# Reading a nanobody interface, edit by edit

The target, a putative sensory transduction regulator from Thermus, possibly one domain of it: MTETWIQPLTREHVREILEGLDLKVLTDPDGDPMVILADERVKALAFAAFAVSPGQVLSYIAQVQGAPDWPEEEALRRVNAWNAERRWPRAFLRKGRIHLDYHWDLEEGIHPALLRSLLFNALAGTVHFLLWLEGLEA

The starting nanobody, or binder: QVQLQESGGGLVQAGGSLRLSCAASGSNISKLVVGWYRQAPGKQREFVAISFKDFTGYAGSVKGRFTISRDNAKNTVYLQMNSLEPEDTAVYYCNVFRKYDDYWGQGTQVTVSA

Modelled complex:
């Protein structure tokens, strides 16, 4: 069975994959698919959205809520440690809040299997970040 | 631009109740993640409660005592605070966000006397 190359990527391609992962898919104020990522073992959670730009950049953007309220320097040290040890998602502090993101230039399209892997890896990496942040995984 | 205005703070005795309000303008809160945070003197700002659609989440220190809700018709978010303790004394801030953007109110003072 041959899967069809995706070009151009649309929100609906992303939404369909997220629904196939048995996630409750919400819609953010921009009309983009959004999910809430949580784990019962940790207090922090993430509000994660996927956007497709007119230039065919797929953007994963998540904001972490309920993380410990560290001083700025401590928070910066922690996000730097994550980035030094992990390939994705990128972690950073913006206006006092921890964000995670990851972006892909898909101007030339993408195979559906790779798209599923990108989405899963961003989401799984985010859950890993939440556990890591609270000391439950290395 | 989203603008937020908190109200309903004040002085209350321990064991009492208050309801905080956050009126929003410039965007429809039914589509936003909305939350409450607080900052006590000399402390970092801390998470209190968050709501998006049917999802709600609470800090452990307030779970069971505080309830976040919204009235979409009035474009307003509420925080019902029951069984107040002196440790709840803080400036309470309303927050909404999406992706990289955060919007905050000016805060409302809550003081709980012993």
């Amino acid at each position: 069975m041959t899967e069809t190359w995706i070009q151009p990527l649309t929100r609906e391609h992303v939404r369909e994959i997220l629904e196939g992962l048995d996630l409750k898919v919400l819609t953010d104020p921009d009309g983009d698919p959004m999910v809430i990522l949580a784990d019962e073992r940790v207090k922090a959670l993430a509000f994660a959205a996927f956007a497709v730009s007119p230039g065919q950049v797929l953007s994963y953007i998540a904001q972490v809520q309920g993380a410990p309220d560290w001083p700025e320097e401590e928070a910066l040290r922690r996000v730097n440690a994550w980035n030094a040890e992990r390939r994705w998602p990128r972690a950073f502090l913006r206006k006092g809040r921890i964000h995670l993101d990851y972006h892909w230039d898909l101007e030339e399209g993408i195979h559906p299997a790779l798209l599923r892997s990108l989405l899963f890896n961003a989401l799984a990496g985010t859950v890993h970040f939440l556990l890591w942040l609270e000391g439950l995984e290395a | 631009q989203v603008q937020l205005q908190e109200s309903g703070g004040g002085l209350v005795q321990a064991g009492g109740s208050l309801r905080l309000s956050c009126a929003a303008s410039g965007s429809n809160i039914s589509k936003l993640v909305v939350g409450w945070y607080r900052q006590a003197p000399g402390k970092q700002r801390e998470f209190v409660a968050i709501s998006f659609k049917d999802f709600t989440g609470y800090a452990g220190s307030v779970k069971g005592r505080f309830t976040i809700s919204r009235d979409n018709a009035k474009n307003t978010v509420y925080l019902q605070m029951n069984s107040l303790e002196p440790e709840d004394t803080a400036v309470y801030y309303c927050n909404v966000f999406r992706k990289y953007d955060d919007y905050w109110g000016q805060g409302t003072q809550v003081t709980v006397s012993a």

The site was a face of target strands carrying hydrophobic residues (M34, I36, F47, I61) and polar ones (Q63, Q65, R97), bordered by an acidic turn (D28, P29, D30, D32). All structures and binding outcomes here were predicted from models, not measured. Numbering runs sequentially along each chain, without an antibody scheme. Each variant was compared with its parent, the best design up to then.

## CDR3 along the acidic turn and strands

The first edit, K99->H, replaced a binder lysine that formed salt bridges with target D28, D30 and D32 and lay against I61. In simulations of the complex, the variant was predicted to bind far less favorably than the parent. No reliable pose emerged. Histidine is shorter and mostly uncharged, so it probably could not satisfy the clustered carboxylates.

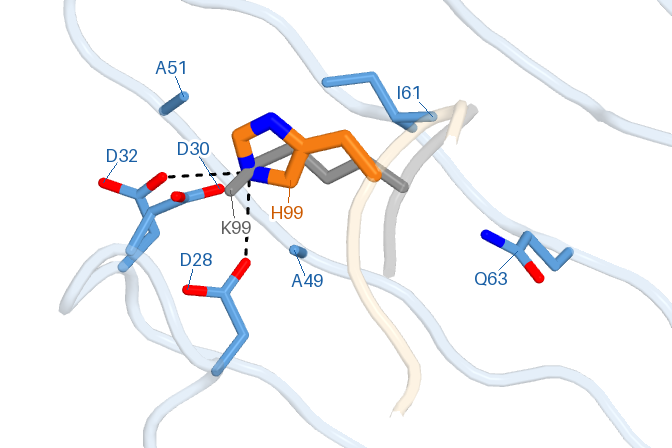
K99->H near target D28, D30, D32 and I61, with the old side chain gray, the new one orange and target residues blue. In every panel, a dashed line is a polar contact in that particular model; the description keeps to bonds found in a majority of the models.

Y100->W enlarged a tyrosine that nestled against target I61, F92, R94 and D101, hydrogen-bonding to D101 and H103 and, through its backbone, to R94. With tryptophan in place, the binder was predicted to underperform the parent. Its placement was uncertain; plausibly, the bulkier ring fitted poorly and could not stand in for the hydroxyl.

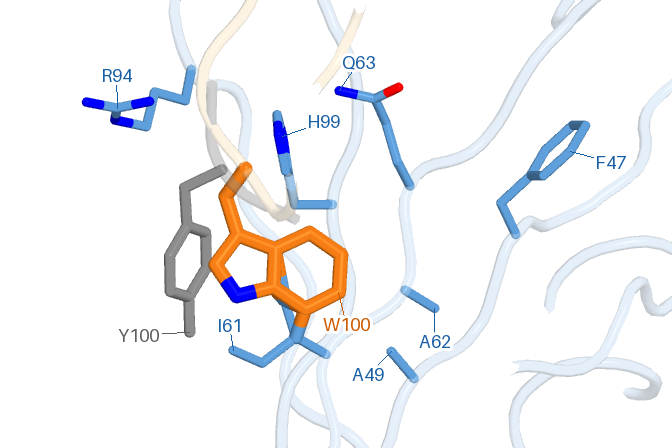
Y100->W near target I61, Q63, R94 and H99.

R98->N removed an arginine that rested on target P29 and formed a salt bridge with D30. The edit was classed as roughly neutral for predicted affinity and was not kept. N98 still touched P29, and its backbone hydrogen-bonded to target Q63. The pose shifted, trading contacts elsewhere, which may have offset the lost salt bridge.

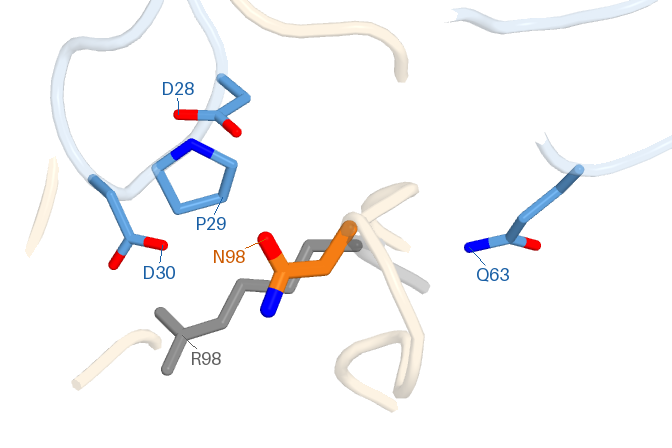
R98->N beside target D28, P29, D30 and Q63.

D102->E lengthened an aspartate that hydrogen-bonded to target Q63 and formed a salt bridge with R97. Computed affinity improved, and this variant became the parent. E102 kept the salt bridge and leaned against Q63 without the hydrogen bond. The extra methylene may have let the carboxylate meet R97 more comfortably.

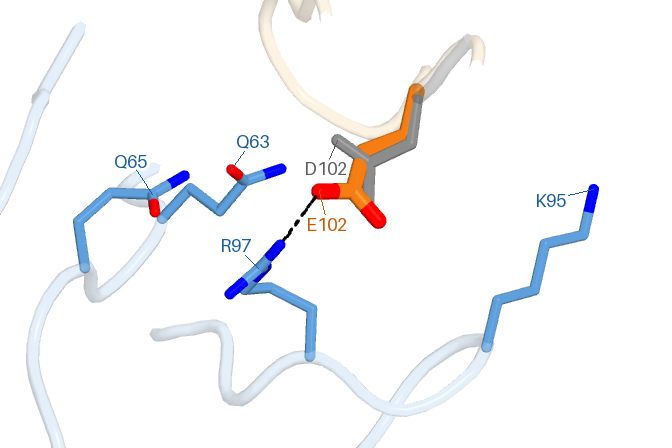
D102->E near target Q63, Q65 and R97.

G57->S/R98->N changed a CDR2 glycine with no steady target contact, along with the arginine beside target P29 and D30. The pair was predicted to enhance affinity, and both edits were carried forward. S57 only grazed target L45, while N98 lay against D28 and P29 and hydrogen-bonded to D30. R98->N had been neutral in an earlier parent, but G57->S was never tried alone, so the credit could not be assigned.

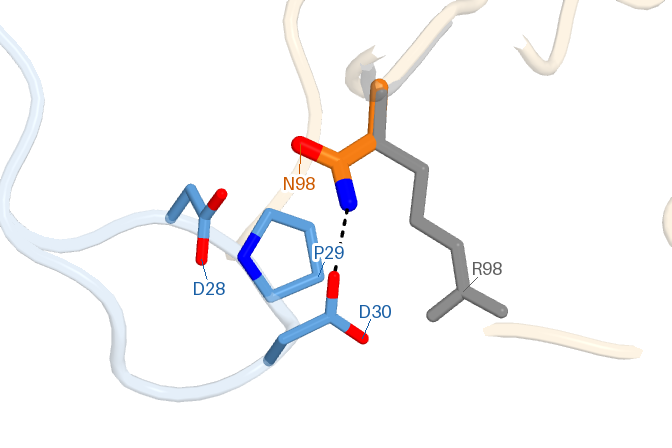
R98->N beside target D28, P29 and D30.

N98->H/E102->K replaced that asparagine at the acidic turn and reversed the charge paired with target R97. For predicted binding, the combination was strongly detrimental. H98 hydrogen-bonded to target D28 and D30, but K102 put a positive charge next to R97. That repulsion was the likelier culprit, although the edits were not separated.

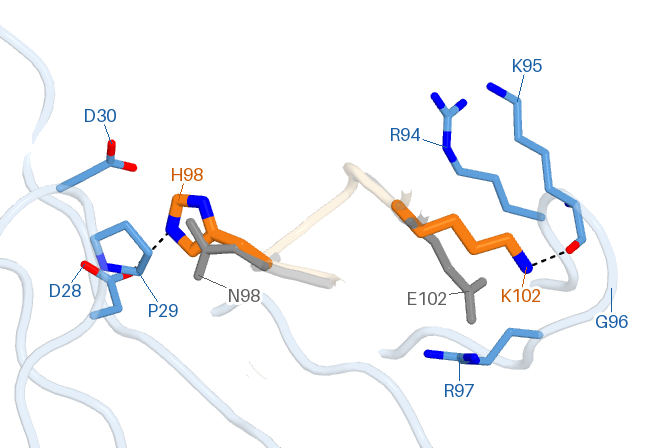
N98->H/E102->K with target D28, P29, D30 and R97.

## The central face and target R97

F97->Y added a hydroxyl to the binder ring that sat against target F47, Q63 and Q65. The variant was predicted to bind far less favorably than the parent and had no dependable pose. The ring may have occupied a snug space, with no room or partner for a buried hydroxyl.

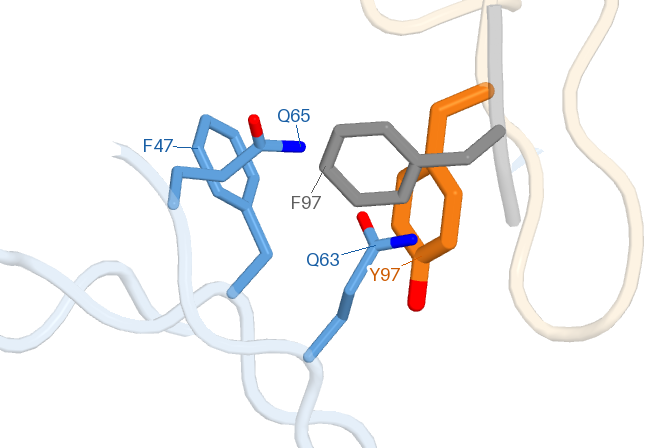
F97->Y against target F47, Q63 and Q65.

N95->E placed an acid where the parent's asparagine only brushed target R97. With this edit, the binder was predicted to fall far short of the parent. E95 did form a salt bridge with R97, but binder Y37 lost its packing there, and Y100 lost its packing against target D101 and its hydrogen bond to H103. The new pairing apparently disturbed more than it added, and burying a charge may have carried its own cost.

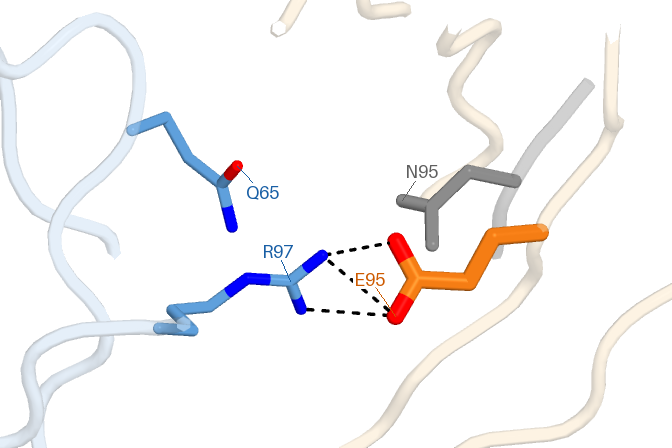
N95->E near target Q65 and R97.

F97->I/N98->P changed both the ring against target F47, Q63 and Q65 and the asparagine touching D28, P29 and D30. The prediction classed the pair as strongly affinity-reducing. The complex could not be modelled with confidence. Isoleucine lacks a flat aromatic face and proline restricts the backbone, so either could have unsettled CDR3.

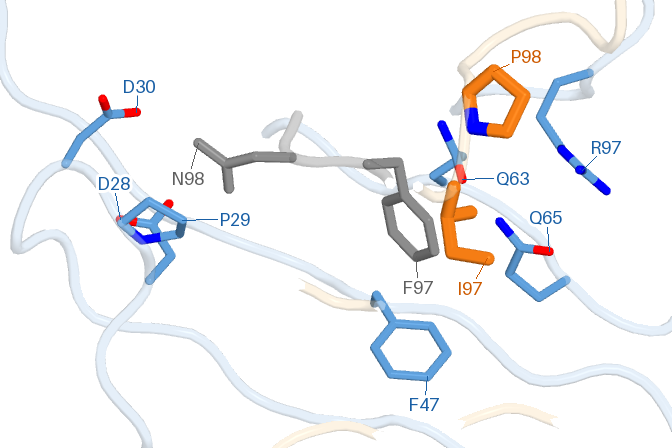
F97->I/N98->P laid onto the parent's pose, with target D28, P29, D30, F47, Q63 and Q65.

K31->S/E102->G shortened a CDR1 lysine resting on target P29 and removed the acid paired with R97. Computed affinity declined sharply from the parent's. S31 still touched P29, but G102 scarcely reached R97, and binder Y37 lost its hold on that arginine too. New contacts elsewhere did not compensate. As with lysine at 102, losing the acid was the likely cause, though a second edit clouded the comparison.

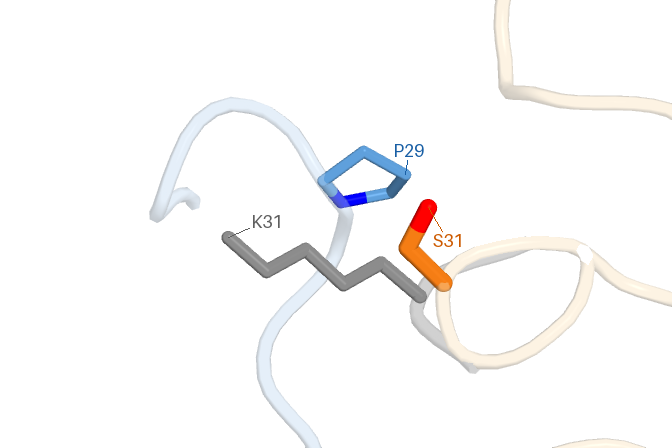
K31->S beside target P29.

## Around the acidic turn and target F47

K99->L replaced the lysine that paired with target D28, D30 and D32 and lay along A49 and I61. The substitution greatly reduced predicted affinity. No trustworthy pose was found. Leucine offers hydrophobic surface but no charge, so this result and the histidine one both suggested a need for a long, positive side chain.

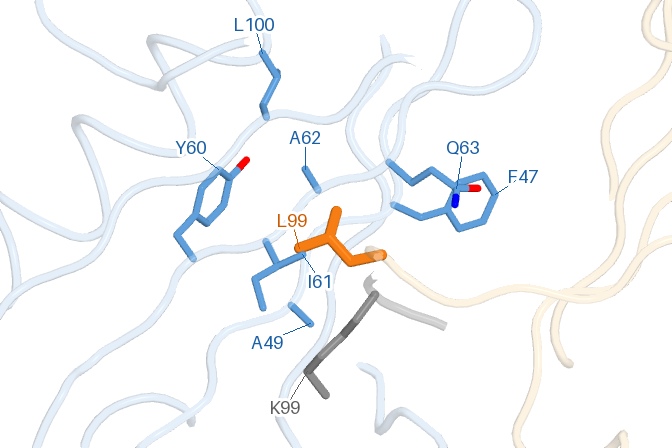
K99->L laid onto the parent's pose, near target F47, A49, I61 and Q63.

L32->R/K53->E changed a CDR1 leucine touching target P29 and a CDR2 lysine that skimmed T27. For modelled binding, the pair was beneficial, and it became the parent. R32 still lay against P29, and E53 only brushed target L26 and T27. These contacts did not explain the gain. Arginine might suit the nearby acidic turn, but neither edit was tested alone.

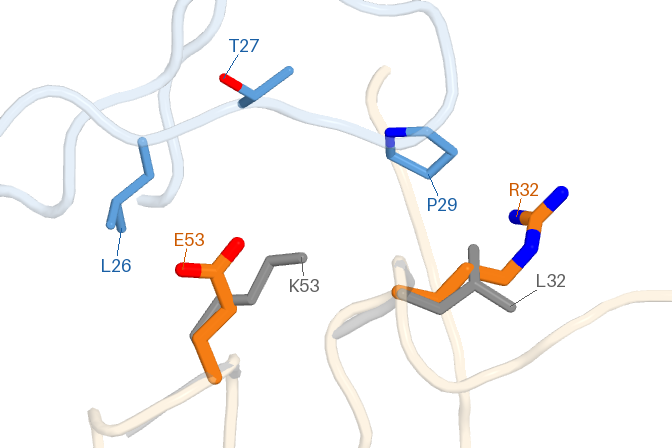
L32->R/K53->E near target L26, T27 and P29.

V33->P altered a CDR1 valine lying against target F47. The variant was predicted to bind more favorably than the parent and replaced it. P33 kept the contact with F47. Elsewhere, binder Y37 gained a hydrogen bond to the backbone of target G66, Y100 met target H99, and the backbone of binder D101 bonded to target Q63. Some contacts were lost, including the hydrogen bond from N98 to target D30. Proline may have stiffened the loop and seated the binder better.

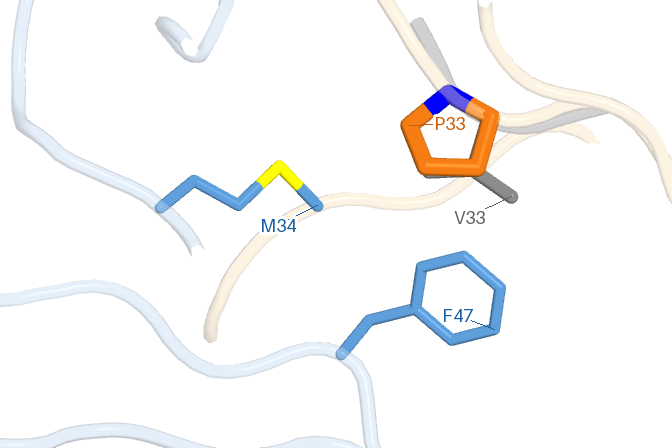
V33->P beside target M34 and F47.

K31->S, now alone, shortened a lysine that by then only grazed target T27, D28 and P29. The resulting binder was predicted to roughly match the parent, and the edit was not kept. S31 rested on P29. The lysine seemed dispensable, which pointed further to E102->G as the cause of the earlier pair's decline, albeit in a different parent.

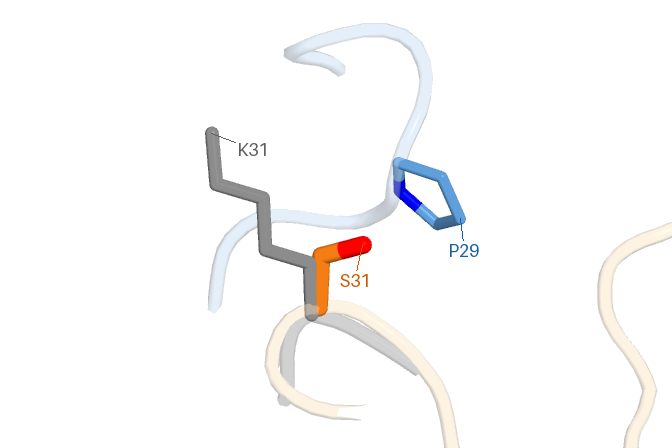
K31->S next to target P29.

F97->S removed the ring lying against target F47, Q63 and Q65. The edit was classed as strongly reducing computed affinity. S97 hydrogen-bonded to Q63, and binder F52 and F55 came against target F47, but several contacts elsewhere disappeared. A small polar side chain probably could not fill the space, consistent with a close fit for phenylalanine.

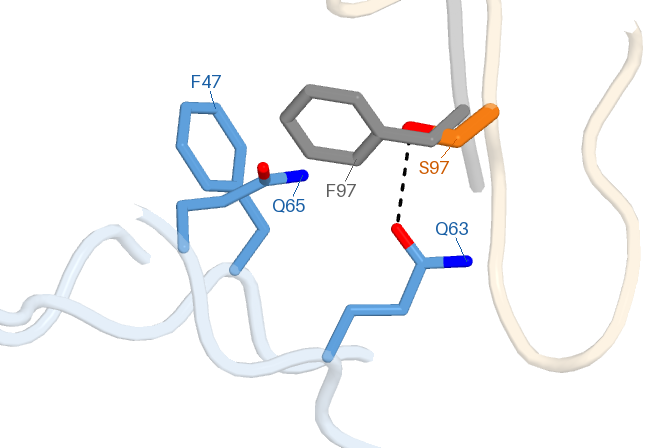
F97->S near target F47, Q63 and Q65.

## The interface as a whole

The best design carried L32->R/V33->P/K53->E/G57->S/R98->N/D102->E. It was predicted to bind far better than the start, with a confidently modelled interface.

Its sequence: QVQLQESGGGLVQAGGSLRLSCAASGSNISKRPVGWYRQAPGKQREFVAISFEDFTSYAGSVKGRFTISRDNAKNTVYLQMNSLEPEDTAVYYCNVFNKYDEYWGQGTQVTVSA

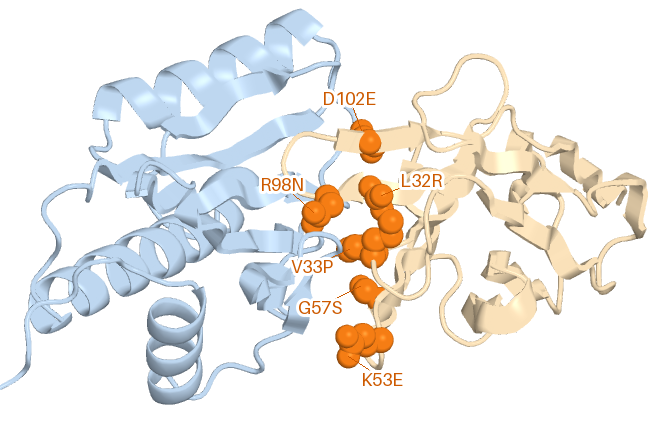
The final complex, with the target pale blue, the binder pale orange and side chains that differ from the start as orange spheres.

The predictions favored a binder anchored by CDR3: phenylalanine at 97 against target F47, Q63 and Q65; lysine at 99 reaching the acidic turn; tyrosine at 100 combining packing with hydrogen bonds to target D101 and H103; and an acid at 102, preferably glutamate, facing target R97. Proline at binder 33 was favored beside target F47. Binder Y37 supplied hydrogen bonds, while I50, F52 and F55 covered the hydrophobic strands, though these were never varied. Binder positions 31 and 98 tolerated smaller polar residues.

The predictions argued against changing the rings at binder 97 or 100, removing the charge at 99, removing or reversing it at 102, and adding an acid at 95, even one that formed a salt bridge.